A protein surface that mixes charged, polar and aromatic side chains poses a double problem. A binder gains by covering the nonpolar parts, but every polar group it buries loses water and needs a new partner. Our target, a DUF3224 domain-containing protein from an unclassified Streptomyces, presents such a surface across its strands and loops.

Target sequence: MSHAAGQFDNKSWDEKPLTAEGVAPKLHRAEVGNAYRGDIETEGSTVEYLLVYPEQEGAAVTFIGVEHITTTLAGRSGSFVLRHEGEFADGTVKADLTVVPGSGSGELAGLTGSGSFVMHMGKPAEWTLDYEV

Starting sequence of the 71-residue helical minibinder: SAEELEEAVQKALAILEEMRENGASVEEQEEFVREFMEELIRRAREEGDEEAVSEAYRYMIFLYYFINQPR

Here is the predicted structure of the unmutated complex.
């Protein structure tokens, strides 16, 4: 079990409703660009999110997503997909991250792992990943 | 700067409150946020301030959350 950590910054955010105005509950999609730094570095990875806005005031927005990452991790070059599952409430975004089984390619073939990120408003996201390859 | 961006976001929130009081649709509010924040992002990119770009997108997430709260 190896450990990786770093930050990521949002480079773009294109969010659109999938449900018509006035239709509840609200479902949105977003195409989001991220730049990872630290033990994973990317110039721009893209994550596709689906977001559910709650019907109760003050409840968290919840989301799921998938992100294709091409990087060098611990000297191994390749690609993989991270699954995001998380929520946004009270100025904080947090998510569980999972390497999608079987998604690793190149020198990252067979990569498995799980981790998280947290993003406080006004600061870069901080991510971690515990992994095996 | 972080201080200038935070001040701009507070102005956007005040404008959104007024729009909501005047019956603006969710679509109208989202268009305002997009135009307002994209201009700030454009300026930050011209200055090469990538930290401000990222911060602006993070505030944009908050503004979308505000707009889509139940009434």
């Amino acid at each position: 079990m190896s450990h990786a950590a770093g930050q990521f910054d949002n480079k773009s955010w294109d969010e659109k409703p999938l449900t018509a105005e006035g239709v509840a509950p609200k479902l949105h999609r977003a195409e989001v660009g991220n730049a990872y730094r630290g033990d994973i570095e990317t110039e721009g990875s893209t994550v596709e999110y689906l977001l559910v806005y709650p019907e109760q005031e003050g409840a968290a927005v919840t989301f799921i997503g998938v992100e294709h990452i091409t990087t060098t991790l611990a000297g191994r070059s390749g690609s993989f997909v991270l699954r995001h599952e998380g929520e946004f409430a009270d100025g904080t975004v947090k998510a569980d991250l999972t390497v999608v089984p079987g998604s690793g390619s190149g020198e990252l073939a067979g990569l498995t792992g799980s981790g998280s990120f947290v993003m406080h408003m006004g600061k870069p996201a901080e991510w971690t990943l515990d992994y095996e390859v | 700067s972080a201080e200038e961006l935070e001040e701009a976001v507070q102005k956007a929130l005040a404008i959104l409150e007024e729009m909501r009081e005047n019956g603006a649709s969710v679509e109208e509010q989202e268009e305002f946020v997009r135009e307002f924040m994209e201009e700030l992002i454009r300026r930050a990119r011209e200055e090469g301030d990538e930290e401000a770009v990222s911060e602006a997108y993070r505030y944009m997430i908050f503004l979308y959350y505000f707009i889509n709260q139940p009434r």

Nothing here has been tested at the bench, and all structures and effects on binding are computed. Each variant is compared with the parent sequence, meaning the best design so far. At the outset, the binder has no reliably predicted position on the target.

The first variant changes the binder's Gln69 to His and is predicted to be neutral. Neither version of this residue, in the C-terminal loop, gives a convincing complex, so there are no contacts to interpret.

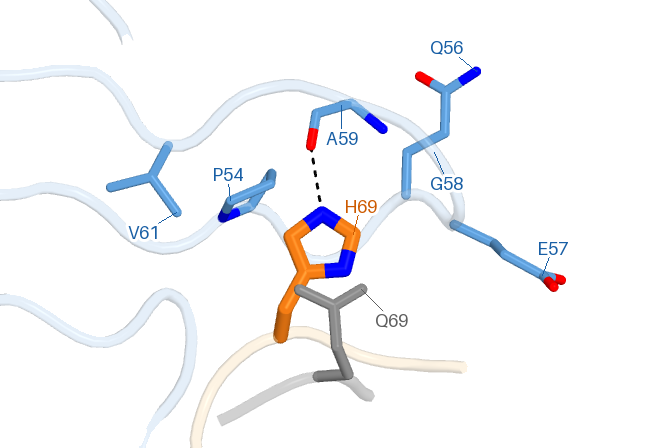
Gln69 to His near the target's Pro54, Gln56 and Glu57, with the old side chain gray, the new one orange and target residues blue. In every panel, a dashed line is a polar contact in that particular model; the text counts only contacts that most of the models share.

With Arg58 to Asn, in the binder's third helix, predicted affinity rises sharply. A defined complex now appears. Asn58 hydrogen bonds to the target's Asp9 and to the backbone of Asn10 and Lys123. It also lies against the target's Met119, Gly122 and Lys123, and its own backbone bonds to that of Gly122. A short amide can both donate and accept hydrogen bonds, and probably fits between strand and loop where a long, charged arginine cannot. Asn58 joins the parent sequence.

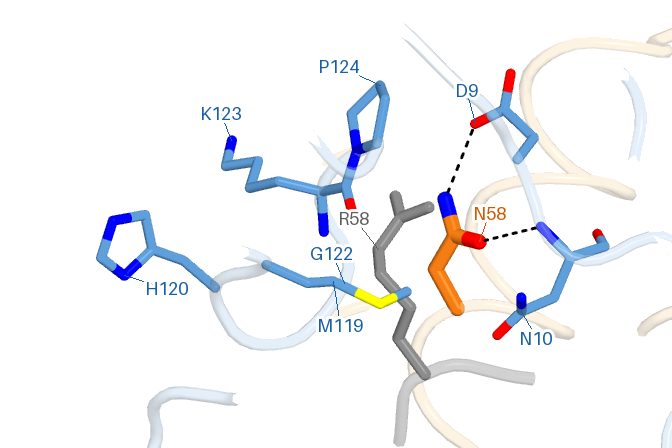
Arg58 to Asn among the target's Asp9, Asn10, Met119, Gly122 and Lys123.

Next door on the binder, Tyr59 to Ile is predicted to be very harmful. The tyrosine rests on the target's Met121 and Gly122, whereas isoleucine keeps no lasting contact, and the binder's Asn58 loses part of its hold on that same loop. A flat ring seems to cover the loop in a way that a shorter, branched chain cannot.

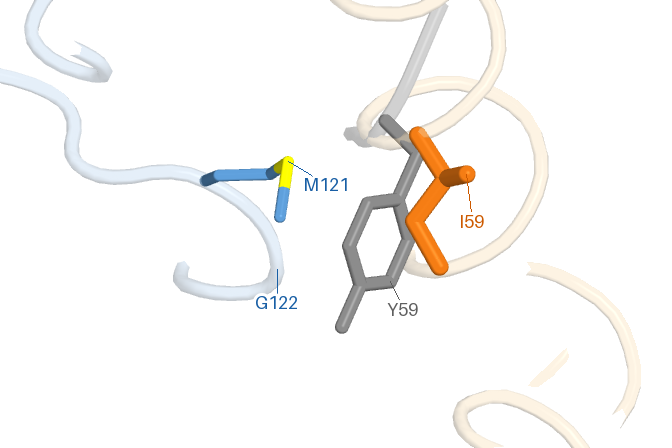
Tyr59 to Ile beside the target's Met121 and Gly122.

Changing the binder's Ser25 to Thr leaves predicted affinity about where it was. Neither residue, in the loop before the second helix, stays in touch with the target, so the extra methyl group has little to act on.

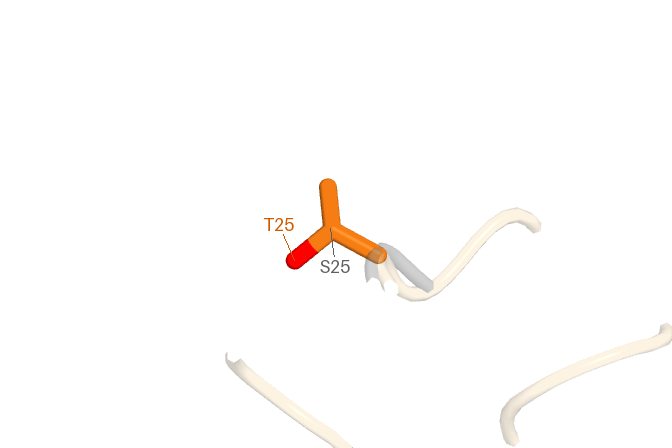
Ser25 to Thr, with no target residue near enough to be drawn.

The next variant combines Ser54 to Met with Tyr59 to Phe in the third helix, and the pair is predicted to be harmless. Met54 still touches the target's Asp9 but gives up the serine's hydrogen bond to Lys11, while the binder's Glu6 gains a salt bridge to the target's Lys123. Phe59 covers the target's Met121 and Gly122 as tyrosine does. This suggests that the hydroxyl is dispensable, although paired substitutions can mask each other. The parent sequence is unchanged.

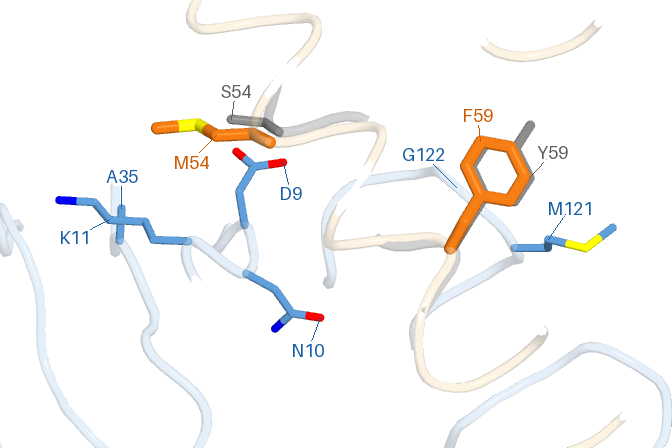
Ser54 to Met and Tyr59 to Phe, with the target's Asp9, Lys11, Met121 and Gly122.

Replacing the binder's Glu55 with Met is predicted to be neutral. The glutamate only grazes the target's Gly122, and methionine sits more fully against it, to no evident advantage.

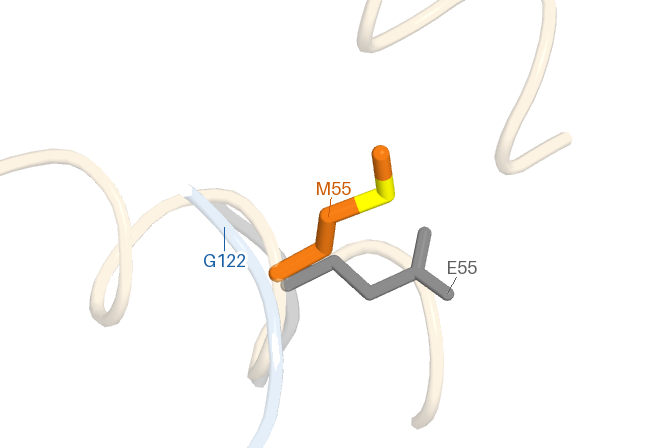
Glu55 to Met beside the target's Gly122.

At the same position, Glu55 to Arg gives a variant predicted to bind far more weakly. Arginine also just brushes the target's Gly122, but its neighbors shift. The binder's Ser54 and Asn58 lose their hydrogen bonds to the target's strand from Asp9 to Lys11, and Asn58 moves toward the target's His120 to Gly122. Since methionine is tolerated, the likely cause is the added positive charge, at a site that includes the target's Lys11 and Lys123.

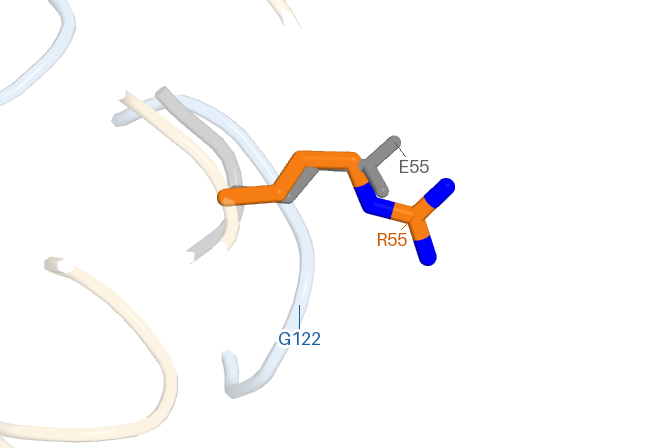
Glu55 to Arg beside the target's Gly122.

Tyr57 to Val, also in the third helix, is predicted to be deleterious. The tyrosine stretches over the target's Asn10, Lys11 and Ser12, while valine misses Lys11. The binder's Arg45 and Glu50 pick up that lysine, but Asn58 loses its bonds to the target's Asp9 and Asn10. The large ring may help hold the helix in register with the strand.

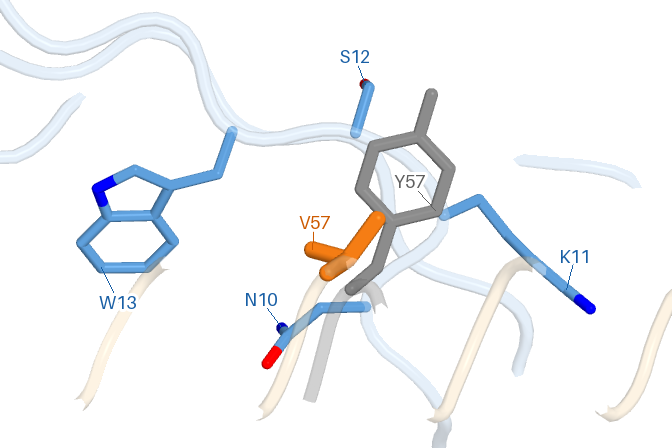
Tyr57 to Val over the target's Asn10, Lys11 and Ser12.

When the binder's Glu55 is changed to Ala, predicted affinity holds steady. Alanine, like glutamate, makes only glancing contact with the target's Gly122. This position evidently needs neither a negative charge nor a long side chain.

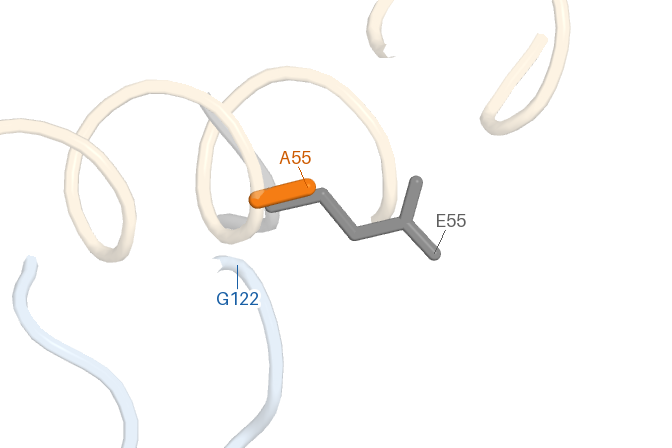
Glu55 to Ala beside the target's Gly122.

Tyr59 to Gln together with Pro70 to Ser makes predicted affinity fall steeply. In the parent sequence, Tyr59 covers the target's Met121 and Gly122, and Pro70, in the binder's tail, lies against the target's Glu55 and Glu57. The variant no longer settles into a trustworthy complex. Losing the ring at 59 would fit the isoleucine result, but the two substitutions cannot be separated here.

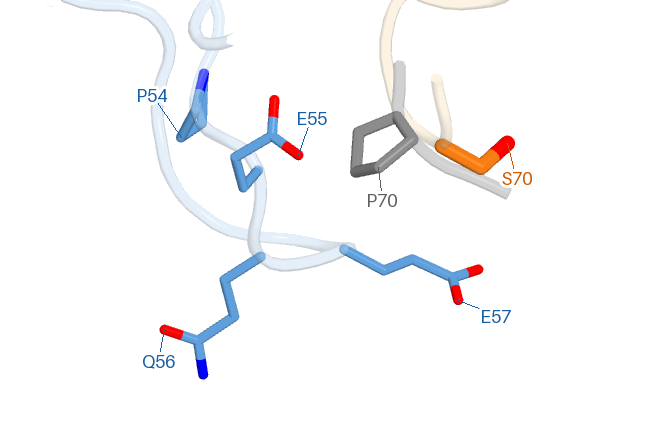
Pro70 to Ser near the target's Pro54, Glu55, Gln56 and Glu57.

The binder's Ile61 to Leu, in the third helix, is predicted to be harmless. Isoleucine meets the target's Trp13 and Val93, and leucine keeps these while also reaching Phe88. This hydrophobic patch appears to accept either shape, and the parent sequence retains isoleucine.

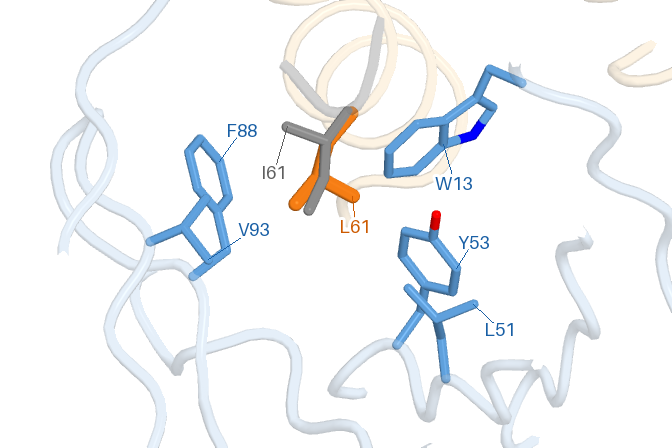
Ile61 to Leu facing the target's Trp13, Phe88 and Val93.

With Val26 changed to Asp in the second helix, the binder is predicted to bind more tightly. Valine hardly reaches the target's Lys26, but aspartate forms a salt bridge with it. Asp26 also rests against the target's Glu21 and hydrogen bonds to it through its backbone. These gains presumably outweigh the repulsion between the two nearby carboxylates. Asp26 is carried forward.

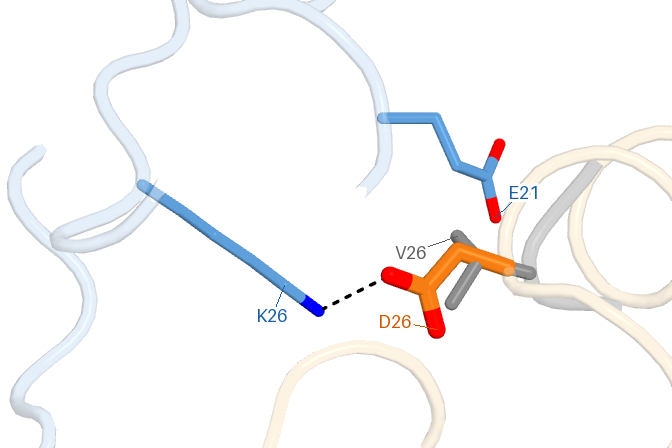
Val26 to Asp with the target's Glu21 and Lys26.

Ser25 to Thr and Glu55 to Met now return together, and the combination is predicted to be beneficial. Before and after, the binder's residue 25 only skims the target's Glu21, and residue 55 its Gly122. The new contacts lie elsewhere: the backbone of the binder's Glu27 bonds to the target's Glu21, Ile61 reaches the target's Met121, and Pro70 its Gln56. Each substitution was neutral alone, before Asp26 was present, so neither can take the credit, and the local contacts do not explain the gain. Both enter the parent sequence.

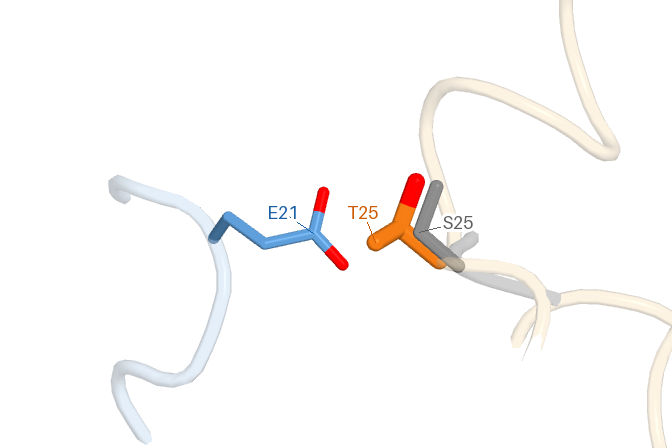
Ser25 to Thr beside the target's Glu21.

For Tyr64 to Phe, in the third helix, predicted affinity falls. Either ring lies against the target's Trp13 and Glu15, but the newly gained contacts of the binder's Ile61 and Pro70 disappear, while its Arg34 finds the backbone of the target's Glu15. The hydroxyl may suit this partly polar spot, though no specific hydrogen bond accounts for the difference.

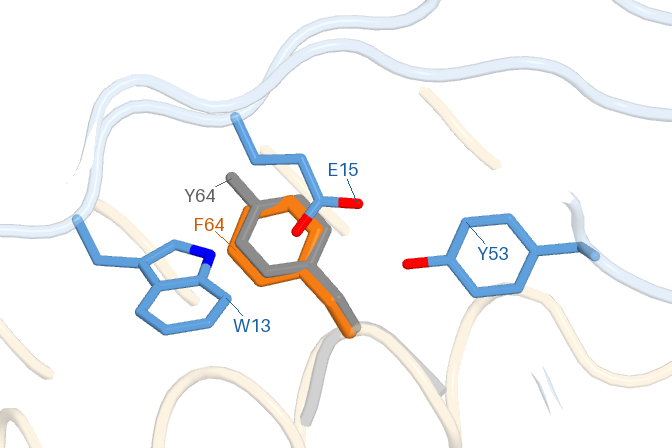
Tyr64 to Phe with the target's Trp13, Glu15 and Tyr53.

The substitution Ile61 to Pro is predicted to be harmful. In this parent sequence, isoleucine touches the target's Trp13, Phe88, Val93 and Met121, and proline keeps only Trp13. Proline is shorter and lacks the backbone NH that a helix needs, so it probably underfills the patch and strains the helix. New contacts from the binder's Phe62 and Gln69 do not make up for it.

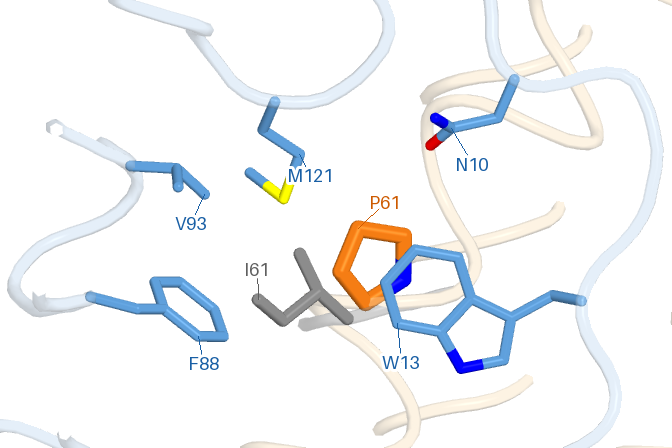
Ile61 to Pro among the target's Trp13, Phe88, Val93 and Met121.

A variant carrying Tyr64 to Lys is predicted to bind much more weakly. Lysine scarcely meets the target's Trp13 and Glu15, which the ring covers, and forms no salt bridge with the glutamate. The binder's Asp26 also loses contact with the target's Glu21. Set beside the smaller loss with phenylalanine, this suggests that the ring matters most and the hydroxyl adds to it.

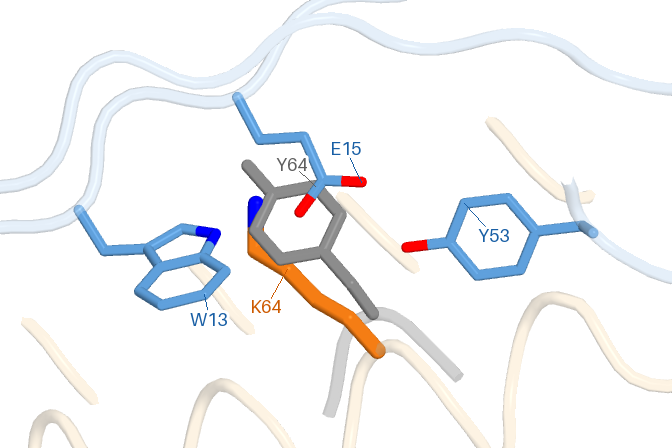
Tyr64 to Lys with the target's Trp13, Glu15 and Tyr53.

Exchanging Gln69 for Thr in the binder's tail is predicted to be neutral. Glutamine has no persistent partner, while threonine touches the target's Pro54. The binder's Tyr65 gains a hydrogen bond to the backbone of the target's Ala59, but Ile61 and Pro70 lose some packing, and the changes seem to cancel.

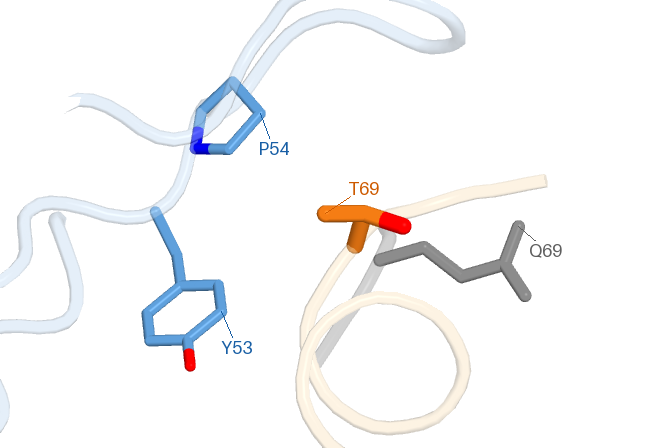
Gln69 to Thr near the target's Tyr53 and Pro54.

Asn68 to Asp, at the end of the third helix, is predicted to be strongly deleterious. Asparagine hydrogen bonds to the target's Lys26 through both side chain and backbone, and lies against Tyr53. Aspartate keeps the packing but trades those bonds for a salt bridge. The binder's Glu30 also pairs with that lysine, while the distant Asn58 loses its bonds to the target's Asp9 and Asn10. With the binder's Asp26 already serving the lysine, another acid may crowd the area with negative charge and shift the helix.

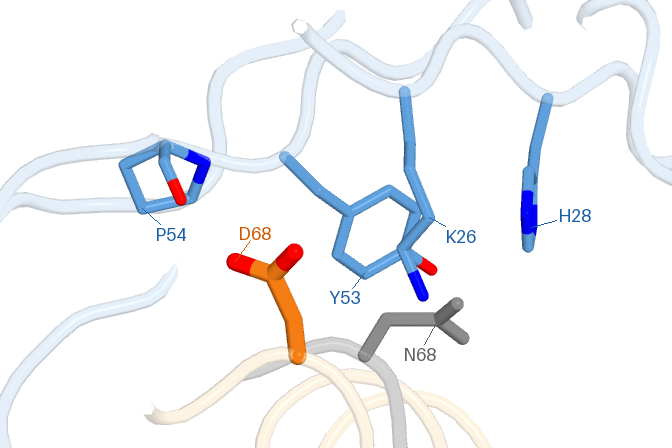
Asn68 to Asp with the target's Lys26, His28, Tyr53 and Pro54.

The best design therefore carries Ser25 to Thr, Val26 to Asp, Glu55 to Met and Arg58 to Asn. It is predicted to bind far more tightly than the starting sequence, with a confidently modelled interface.

Final sequence: SAEELEEAVQKALAILEEMRENGATDEEQEEFVREFMEELIRRAREEGDEEAVSMAYNYMIFLYYFINQPR

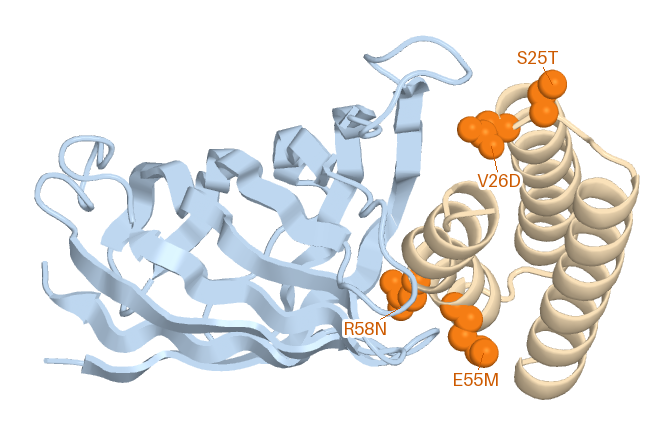
The final complex, with the target pale blue, the binder pale orange and the side chains that differ from the start as orange spheres.

For this target, the predictions favor a helix with a small neutral amide at each end of its contact face: Asn58 between the target's Asp9 strand and Gly122 loop, and Asn68 at the target's Lys26. They favor aromatic rings at binder position 57, over the target's Asn10 to Ser12, and at 59, against its Met121 and Gly122. At 64, tyrosine is preferred against the target's Trp13 and Glu15. Position 61 suits isoleucine or leucine, facing the target's Trp13, Phe88 and Val93. The binder's Met60, Phe62 and Tyr65 extend this hydrophobic face, though none is varied here.

At the edge, the predictions favor aspartate at binder position 26 to pair with the target's Lys26, accompanied by Thr25 and Met55 together. Position 69 appears tolerant. They argue against arginine at 55 or 58, aspartate at 68, proline at 61 and the loss of a ring at 57, 59 or 64. Several of these unfavorable variants gain contacts of their own, so each new bond has to be weighed against what it displaces.